Changes to a helical minibinder against a HigA family antidote protein

Target sequence: MKTTNKQEKFVVKPIHPGTILREEILIPRDISPQELADALQVSKEQIKWVCEERADITPDLAARLAFYFGSSVELWLNLQLSYEEELAKAKMETIKKQITPYKAKPESLKHAPTR

Starting binder sequence: SLDEFERQLFRILENMRRDIRRVRRELRRNGGGGDSEELRRQLRRLIEDLFFFEDIVERIIRRRRRQQ

A model of the two together, with the target as the first chain:
Amino acid sequence: MKTTNKQEKFVVKPIHPGTILREEILIPRDISPQELADALQVSKEQIKWVCEERADITPDLAARLAFYFGSSVELWLNLQLSYEEELAKAKMETIKKQITPYKAKPESLKHAPTR
Amino acid sequence: SLDEFERQLFRILENMRRDIRRVRRELRRNGGGGDSEELRRQLRRLIEDLFFFEDIVERIIRRRRRQQ
């Protein structure tokens, strides 16, 4: 019996920064996740979970990665931010149904002359 | 022809370029005040980040062509 793969092919999954770390930093440099965890003095589980796209890059991890690989801290934080921006965009349709935008009160400008 | 993975990589690059443009505009507005030194350091770091990530993207694209 041939099973059919019904995965959502057009659902664009946000790129987790762990994908970049694993595939574009660690593998090309022949660095194992265990070796990285030892070098950064963090748990092997933290590195494993980030590489498996199950944990965020925290500010502490971003700083350690930046120092070790010679990048800025901002690089890692921006990759995490880009991931979180895509997640937030996906939530926006639901949030629009739940709350109303803030409306400024123009009381202090009620009869101010215009030029 | 670009798959979804590659399109997201280019979106990340565009976000980095957008951030650089924003800081450059802010630097022009401040005209050399005290805040401009911090903005110059930020701009330098953002440009270094762009070069670093462009190298990553180039390697990804080159690797994918080799596999085809």
């Amino acid at each position: 019996m041939k099973t059919t793969n019904k995965q959502e092919k057009f659902v664009v999954k946000p790129i987790h920064p762990g994908t970049i770390l694993r595939e574009e930093i660690l593998i090309p440099r022949d660095i194992s996740p265990q070796e990285l965890a030892d070098a950064l003095q963090v748990s092997k589980e933290q590195i494993k979970w980030v590489c498996e796209e199950r944990a965020d890059i925290t500010p502490d991890l971003a700083a350690r990665l930046a120092f070790y690989f010679g990048s800025s801290v901002e690089l890692w934080l921006n990759l995490q931010l880009s991931y979180e921006e895509e997640l937030a965009k996906a939530k926006m349709e639901t949030i629009k149904k739940q709350i109303t935008p803030y409306k400024a009160k123009p009381e202090s400008l009620k009869h101010a002359p215009t030029r | 022809s670009l798959d979804e993975f590659e399109r997201q990589l280019f979106r990340i690059l565009e976000n980095m370029r957008r951030d650089i443009r924003r800081v450059r505009r802010e630097l022009r507005r401040n005209g050399g005040g005290g805040d401009s030194e911090e903005l110059r350091r930020q701009l330098r770091r953002l440009i270094e980040d762009l070069f670093f990530f462009e190298d990553i993207v180039e390697r990804i694209i080159r690797r994918r062509r080799r596999q085809q």

The target is the HigA family addiction module antidote protein from GvMRE, an endosymbiont of Glomus versiforme. The site takes in a loop from Val12 to Ile15, a helical patch with Ile20, Glu24 and Ile25, a second loop from Gly70 to Ser72, and the helical surface from Glu74 to Lys89. The binder has 68 residues, and its starting version cannot be placed reliably on the target. Every structure here, and every gain, loss or tie, is a computed estimate rather than a measurement.

1. The changes are E4D in the binder's first helix and F52W in its second, and with the starting pose uncertain, neither old residue has assignable contacts. Together they are predicted to stabilize the complex greatly, and this design becomes the running best. Asp4 lies against target Val12, and Trp52 against target Ile25 and Leu75. The larger indole plausibly anchors the helix by spanning those two aliphatic side chains, but the trial does not separate its contribution from that of Asp4.

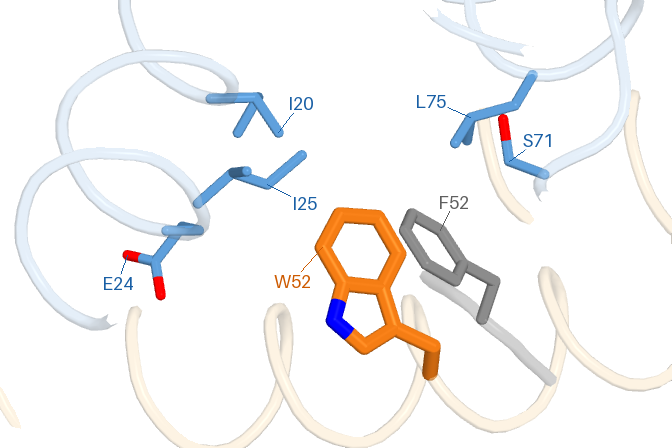
F52W is shown with the old side chain in gray, the new one in orange, and target Ile20, Glu24, Ile25, Ser71 and Leu75 in blue. Dashes in these pictures mark polar contacts in a single prediction; some don't hold up in repeat predictions, and the text doesn't count them.

2. Q8N shortens a first-helix glutamine that hydrogen bonds to the backbone of target Lys13 and Ile15 and rests against Ile15 and Glu86. Predicted affinity falls sharply, so Gln8 stays. The variant has no dependable pose. Asparagine offers the same amide on a chain one methylene shorter, which probably leaves the loop backbone out of reach.

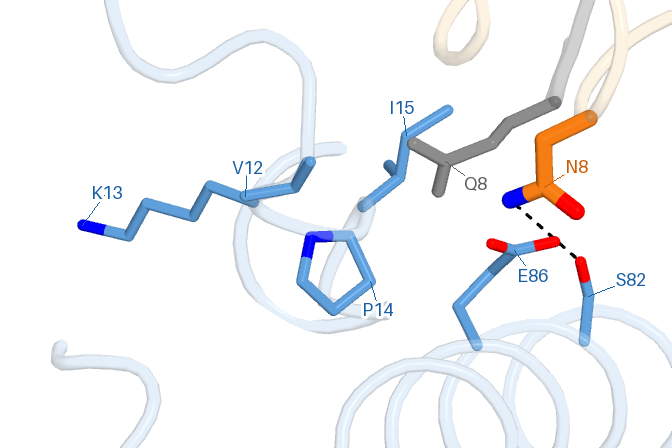
Q8N beside the target's Val12 to Ile15 loop, Ser82 and Glu86.

3. In the second helix, D49Q replaces an aspartate that touches target Ser71, Ser72 and Leu75 and hydrogen bonds to both the backbone and the side chain of Ser72. The change is predicted to be strongly deleterious and is dropped. The binder's placement again becomes uncertain. A short carboxylate is well suited to accepting bonds from a backbone NH and a neighboring hydroxyl, an arrangement that a longer, neutral amide may not reproduce.

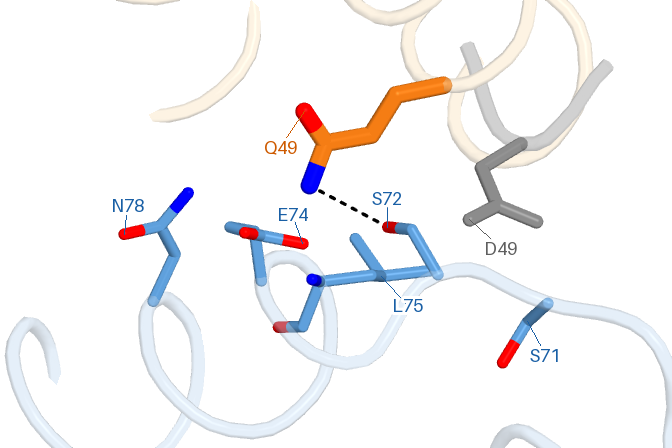
D49Q with target Ser71, Ser72, Glu74, Leu75 and Asn78.

4. This trial pairs M16V with I56H. Binder Met16 only grazes target Leu75 and Asn78, while Ile56 leans on target Glu24. The pair ranks far lower than the running best, and neither change is kept. There is no reliable pose to inspect. Valine's weaker helix preference could be responsible, as could the loss of nonpolar surface at position 56, or both.

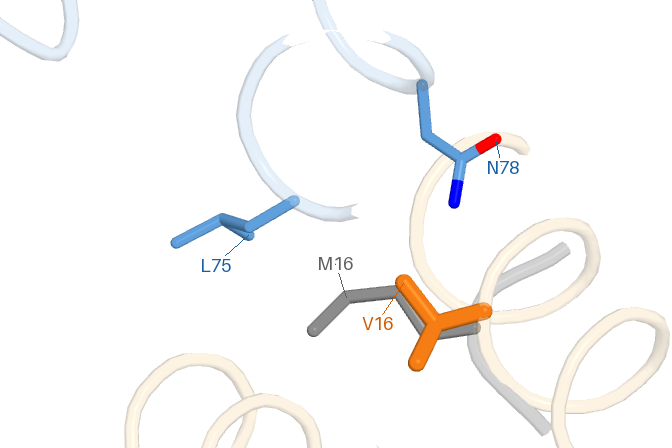
M16V near target Leu75 and Asn78.

5. D4P alters the residue at the start of the first helix, where the aspartate contacts target Val12. Predicted affinity rises, and Pro4 joins the running best. The proline touches the same Val12, so the contacts alone do not explain the gain. Proline is well tolerated at the beginning of a helix, and its restricted backbone may help order this end of the binder.

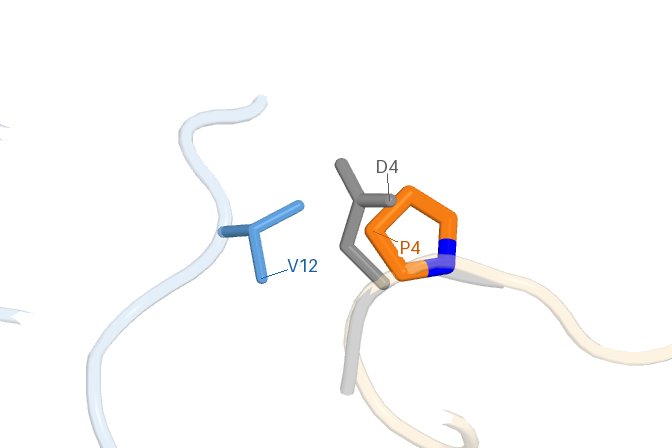
D4P next to target Val12.

6. D49E adds a methylene to the aspartate that sits against target Ser71 and Leu75 and hydrogen bonds to Ser72. This design is predicted to bind much worse, and Asp49 remains. Glutamate makes the same local contacts, but the binder moves. Binder Asp19 and Gln42 lose their hydrogen bonds to target Asn78 and Glu74, respectively, and binder Arg45 leaves Ser72. Charge alone seems insufficient: the longer side chain apparently holds on to Ser72 at the expense of the surrounding interface.

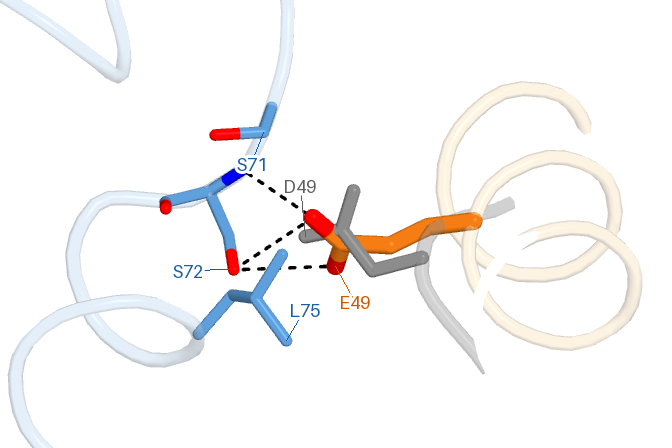
D49E with target Ser71, Ser72 and Leu75.

7. L46S and R63A both shrink second-helix side chains. Leu46 lies against target Ser72 and Glu74, and Arg63 forms a salt bridge with target Glu24. The combination is predicted to destabilize the complex severely and is set aside. Ser46 just brushes Ser72, and Ala63 has no consistent contact with the target. The lost packing, the lost charge pair or both could account for the result.

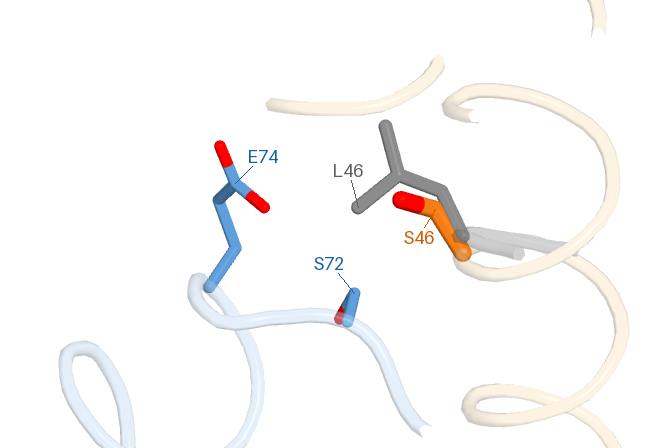
L46S beside target Ser72 and Glu74.

8. With D49M, a nonpolar side chain replaces the aspartate that bonds to target Ser72 and touches Ser71 and Leu75. Predicted affinity drops steeply, leaving the running best as it was. No trustworthy placement emerges. Methionine cannot match a carboxylate's hydrogen bonding, and alongside glutamine and glutamate it suggests that this position needs both the chemistry and the short reach of aspartate.

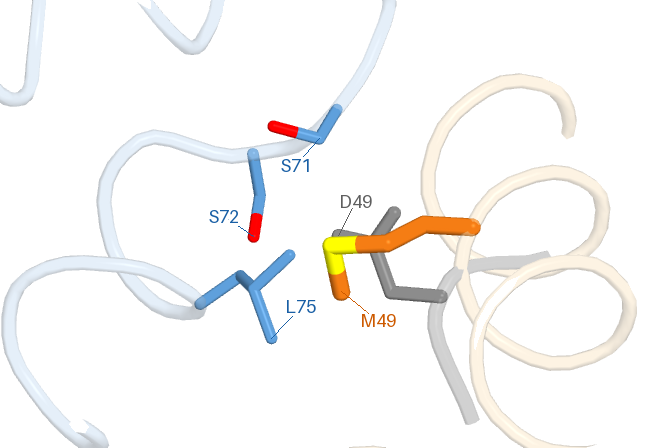
D49M alongside target Ser71, Ser72 and Leu75.

9. I60H changes a second-helix residue in only glancing contact with target Ile20 and Glu24. The variant ranks much lower and is not carried forward. His60 lies against Glu24 and hydrogen bonds to it, and the binder settles differently. Binder Phe5 now meets target Thr19, Arg45 forms a salt bridge with target Glu74, and Trp52 bonds to the backbone of target Phe69. Meanwhile binder Gln8 and Ile12 lose their packing with target Glu86 and Ser82, and binder Arg11 moves away from the similarly charged target Lys89. Disturbed first-helix packing may outweigh the gains, though the contacts do not settle this.

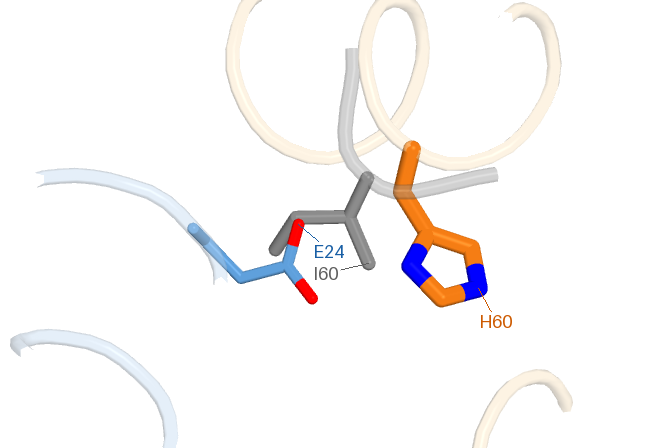
I60H and target Glu24, with the old binder laid onto the new pose.

10. Q8K puts a lysine where glutamine bonds to the backbone of target Lys13 and Ile15 and touches Ile15 and Glu86. It is predicted to be highly deleterious, so Gln8 is retained. The binder can no longer be placed with confidence. Although Glu86 offers a possible charge partner, lysine can only donate hydrogen bonds, and it probably cannot engage the loop backbone as an amide does.

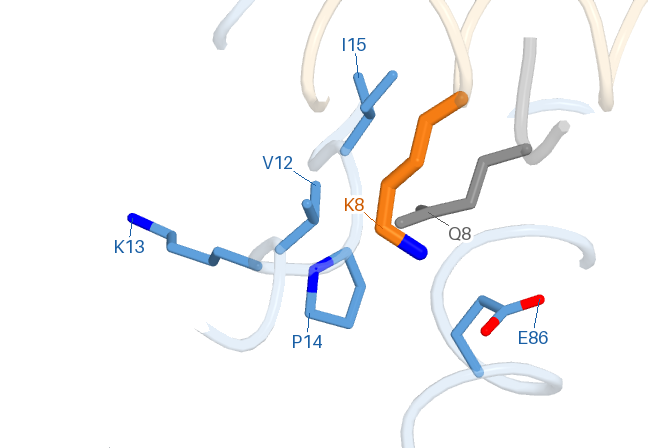
Q8K with the target's Val12 to Ile15 loop and Glu86.

11. W52S removes the indole that rests on target Ile25 and Leu75. The design is predicted to bind far worse, and Trp52 stays. Ser52 makes no lasting contact with the target, and neighboring Phe53 comes away from target Ile20. A new hydrogen bond from binder Asn15 to target Ser82 does not compensate. This single change supports the idea that the hydrophobic patch needs a large side chain to cover it.

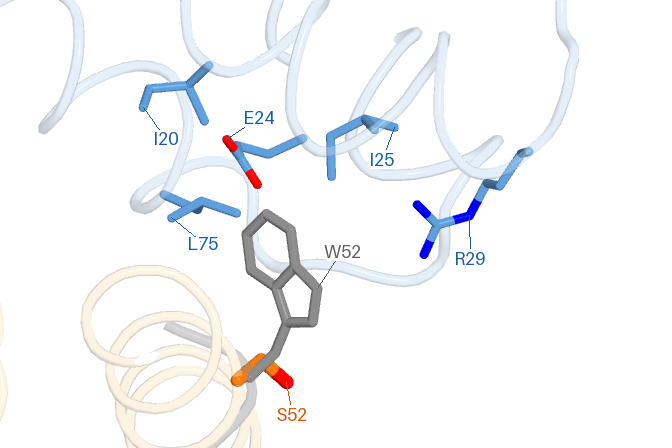
W52S among target Ile20, Glu24, Ile25, Arg29 and Leu75.

12. In the first helix, F5I exchanges an aromatic ring, which contacts target Ile15, for a branched aliphatic group. The change is predicted to be strongly beneficial and gives a new running best. Ile5 keeps the contact with Ile15 and adds target Val12 and Pro14. Its compact shape likely fits the uneven nonpolar face of this loop better than a flat ring does.

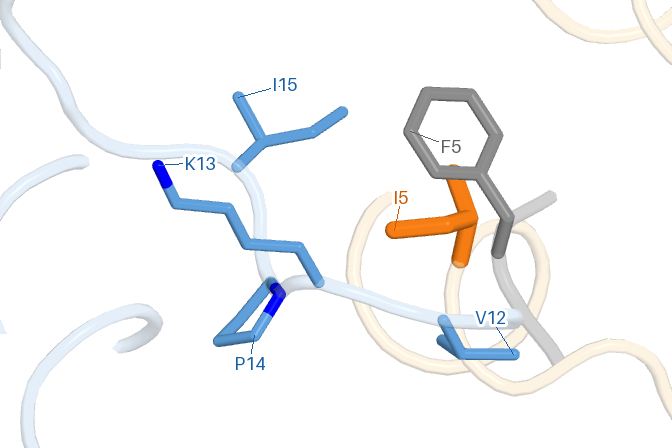
F5I against target Val12, Lys13, Pro14 and Ile15.

13. Q8F replaces a glutamine that now lies against target Pro14, Ile15 and Glu86 and hydrogen bonds to the Ile15 backbone and to Ser82. Predicted affinity falls a long way, and the change is discarded. Phe8 touches more of the target, from Val12 through Ile15 as well as Ser82, Tyr83 and Glu86, but makes neither hydrogen bond. The binder slides so that Pro4 and Ile5 meet target Lys13, with Pro4 adding a backbone-to-backbone hydrogen bond. Ile5 loses target Val12 and Pro14, and Arg11 loses its salt bridge to target Glu85. The ring seems both to give up specific polar bonds and to displace its neighbors.

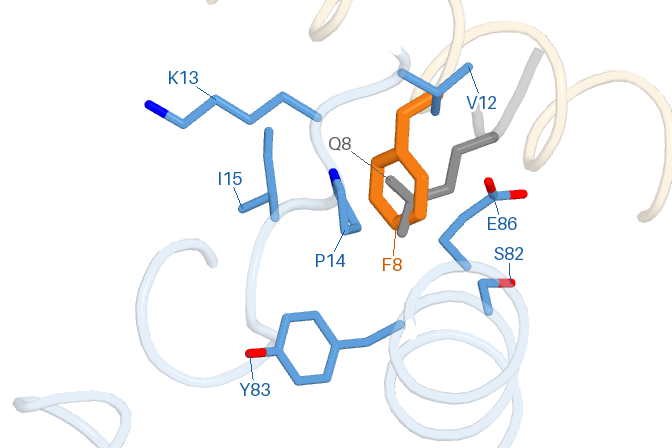
Q8F with target Val12 to Ile15, Ser82, Tyr83 and Glu86.

14. Here Q8F is combined with R45K. Gln8 links the target's Ile15 backbone to Ser82, while Arg45 in the second helix lies along target Ser71 and Ser72. This design ranks far below the running best, and both changes are dropped. Phe8 again makes broad contact without hydrogen bonds, and Lys45 touches only Ser72. Binder Ile5 loses target Val12 and Pro14 as before, and Phe53 loses target Ile20. Since Q8F alone is enough for a large predicted loss, little can be concluded about R45K.

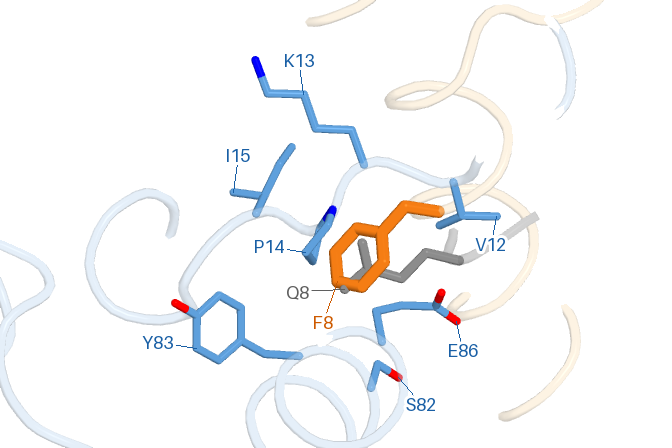
Q8F in the paired variant, with target Val12 to Ile15, Ser82, Tyr83 and Glu86.

15. Q42H substitutes histidine for a second-helix glutamine that hydrogen bonds to target Glu74. The change is predicted to be essentially neutral, and the running best keeps Gln42. His42 bonds to the same glutamate, which suggests that either an amide or an imidazole can serve as the donor.

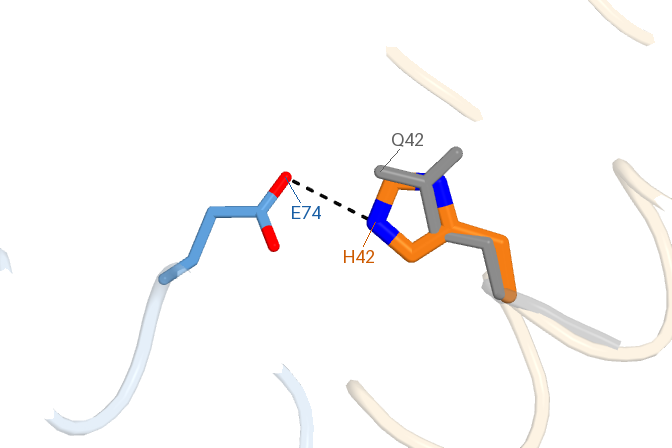
Q42H beside target Glu74.

16. D3Y and L46R are made together. Asp3, in the binder's opening loop, has no persistent target contact, whereas Leu46 rests on target Ser72 and Glu74. The pair is predicted to destabilize the complex greatly and is not kept. Tyr3 also finds no steady partner. Arg46 lies against Glu74 and forms a salt bridge with it but no longer touches Ser72. Binder Arg22 loses its own salt bridge to Glu74, Asp19 loses contact with that residue, and Ile5 comes off target Pro14. Arg46 may be competing for an acid that is already paired, although an effect of Tyr3 cannot be excluded.

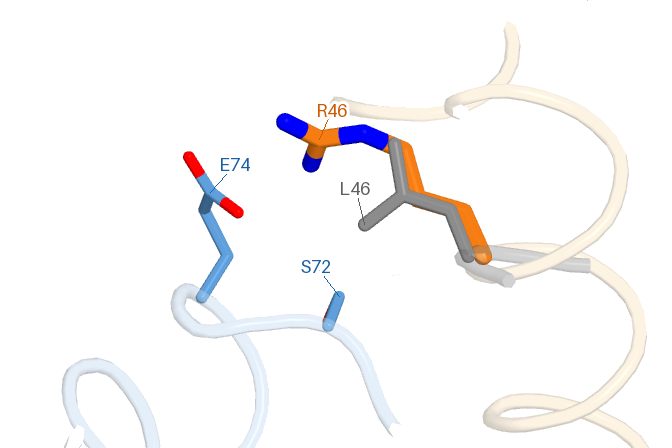
L46R with target Ser72 and Glu74.

The best design overall comes from trial 12 and differs from the start by E4P (by way of aspartate), F5I and F52W. It is predicted to bind far better than the starting binder, and its interface is modelled with confidence.

Final binder sequence: SLDPIERQLFRILENMRRDIRRVRRELRRNGGGGDSEELRRQLRRLIEDLFWFEDIVERIIRRRRRQQ

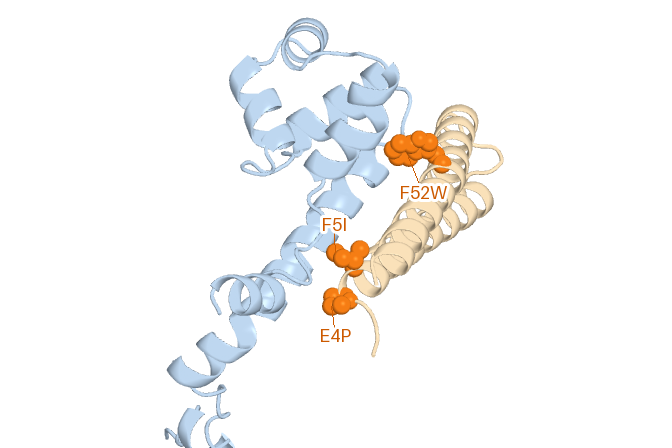
The whole final complex, with the target in pale blue, the binder in pale orange, and the side chains that differ from the start as orange spheres.

Against this target, the predictions favor two helices that combine fitted nonpolar contacts with precisely placed polar ones. On the first helix, they favor proline at position 4 and a compact branched side chain at position 5, facing the target's Val12 to Ile15 loop. Glutamine at position 8 ties that loop's backbone to target Ser82. On the second helix, they favor aspartate at position 49, bonded to target Ser72, and a large aromatic at position 52, where tryptophan covers target Ile20, Glu24, Ile25 and Leu75.

Binder Leu9, Ile12, Leu46, Phe53 and Ile56 extend the modelled packing, and Arg11, Arg22 and Arg59 pair with target Glu85, Glu74 and Glu24, respectively, though none of these is tested on its own. Position 42 accepts either glutamine or histidine as a partner for Glu74. The predictions argue against altering length or chemistry at positions 8 and 49, shrinking position 52, or placing histidine at position 60. More generally, they disfavor side chains that gain local contacts while pulling the rest of the interface out of place.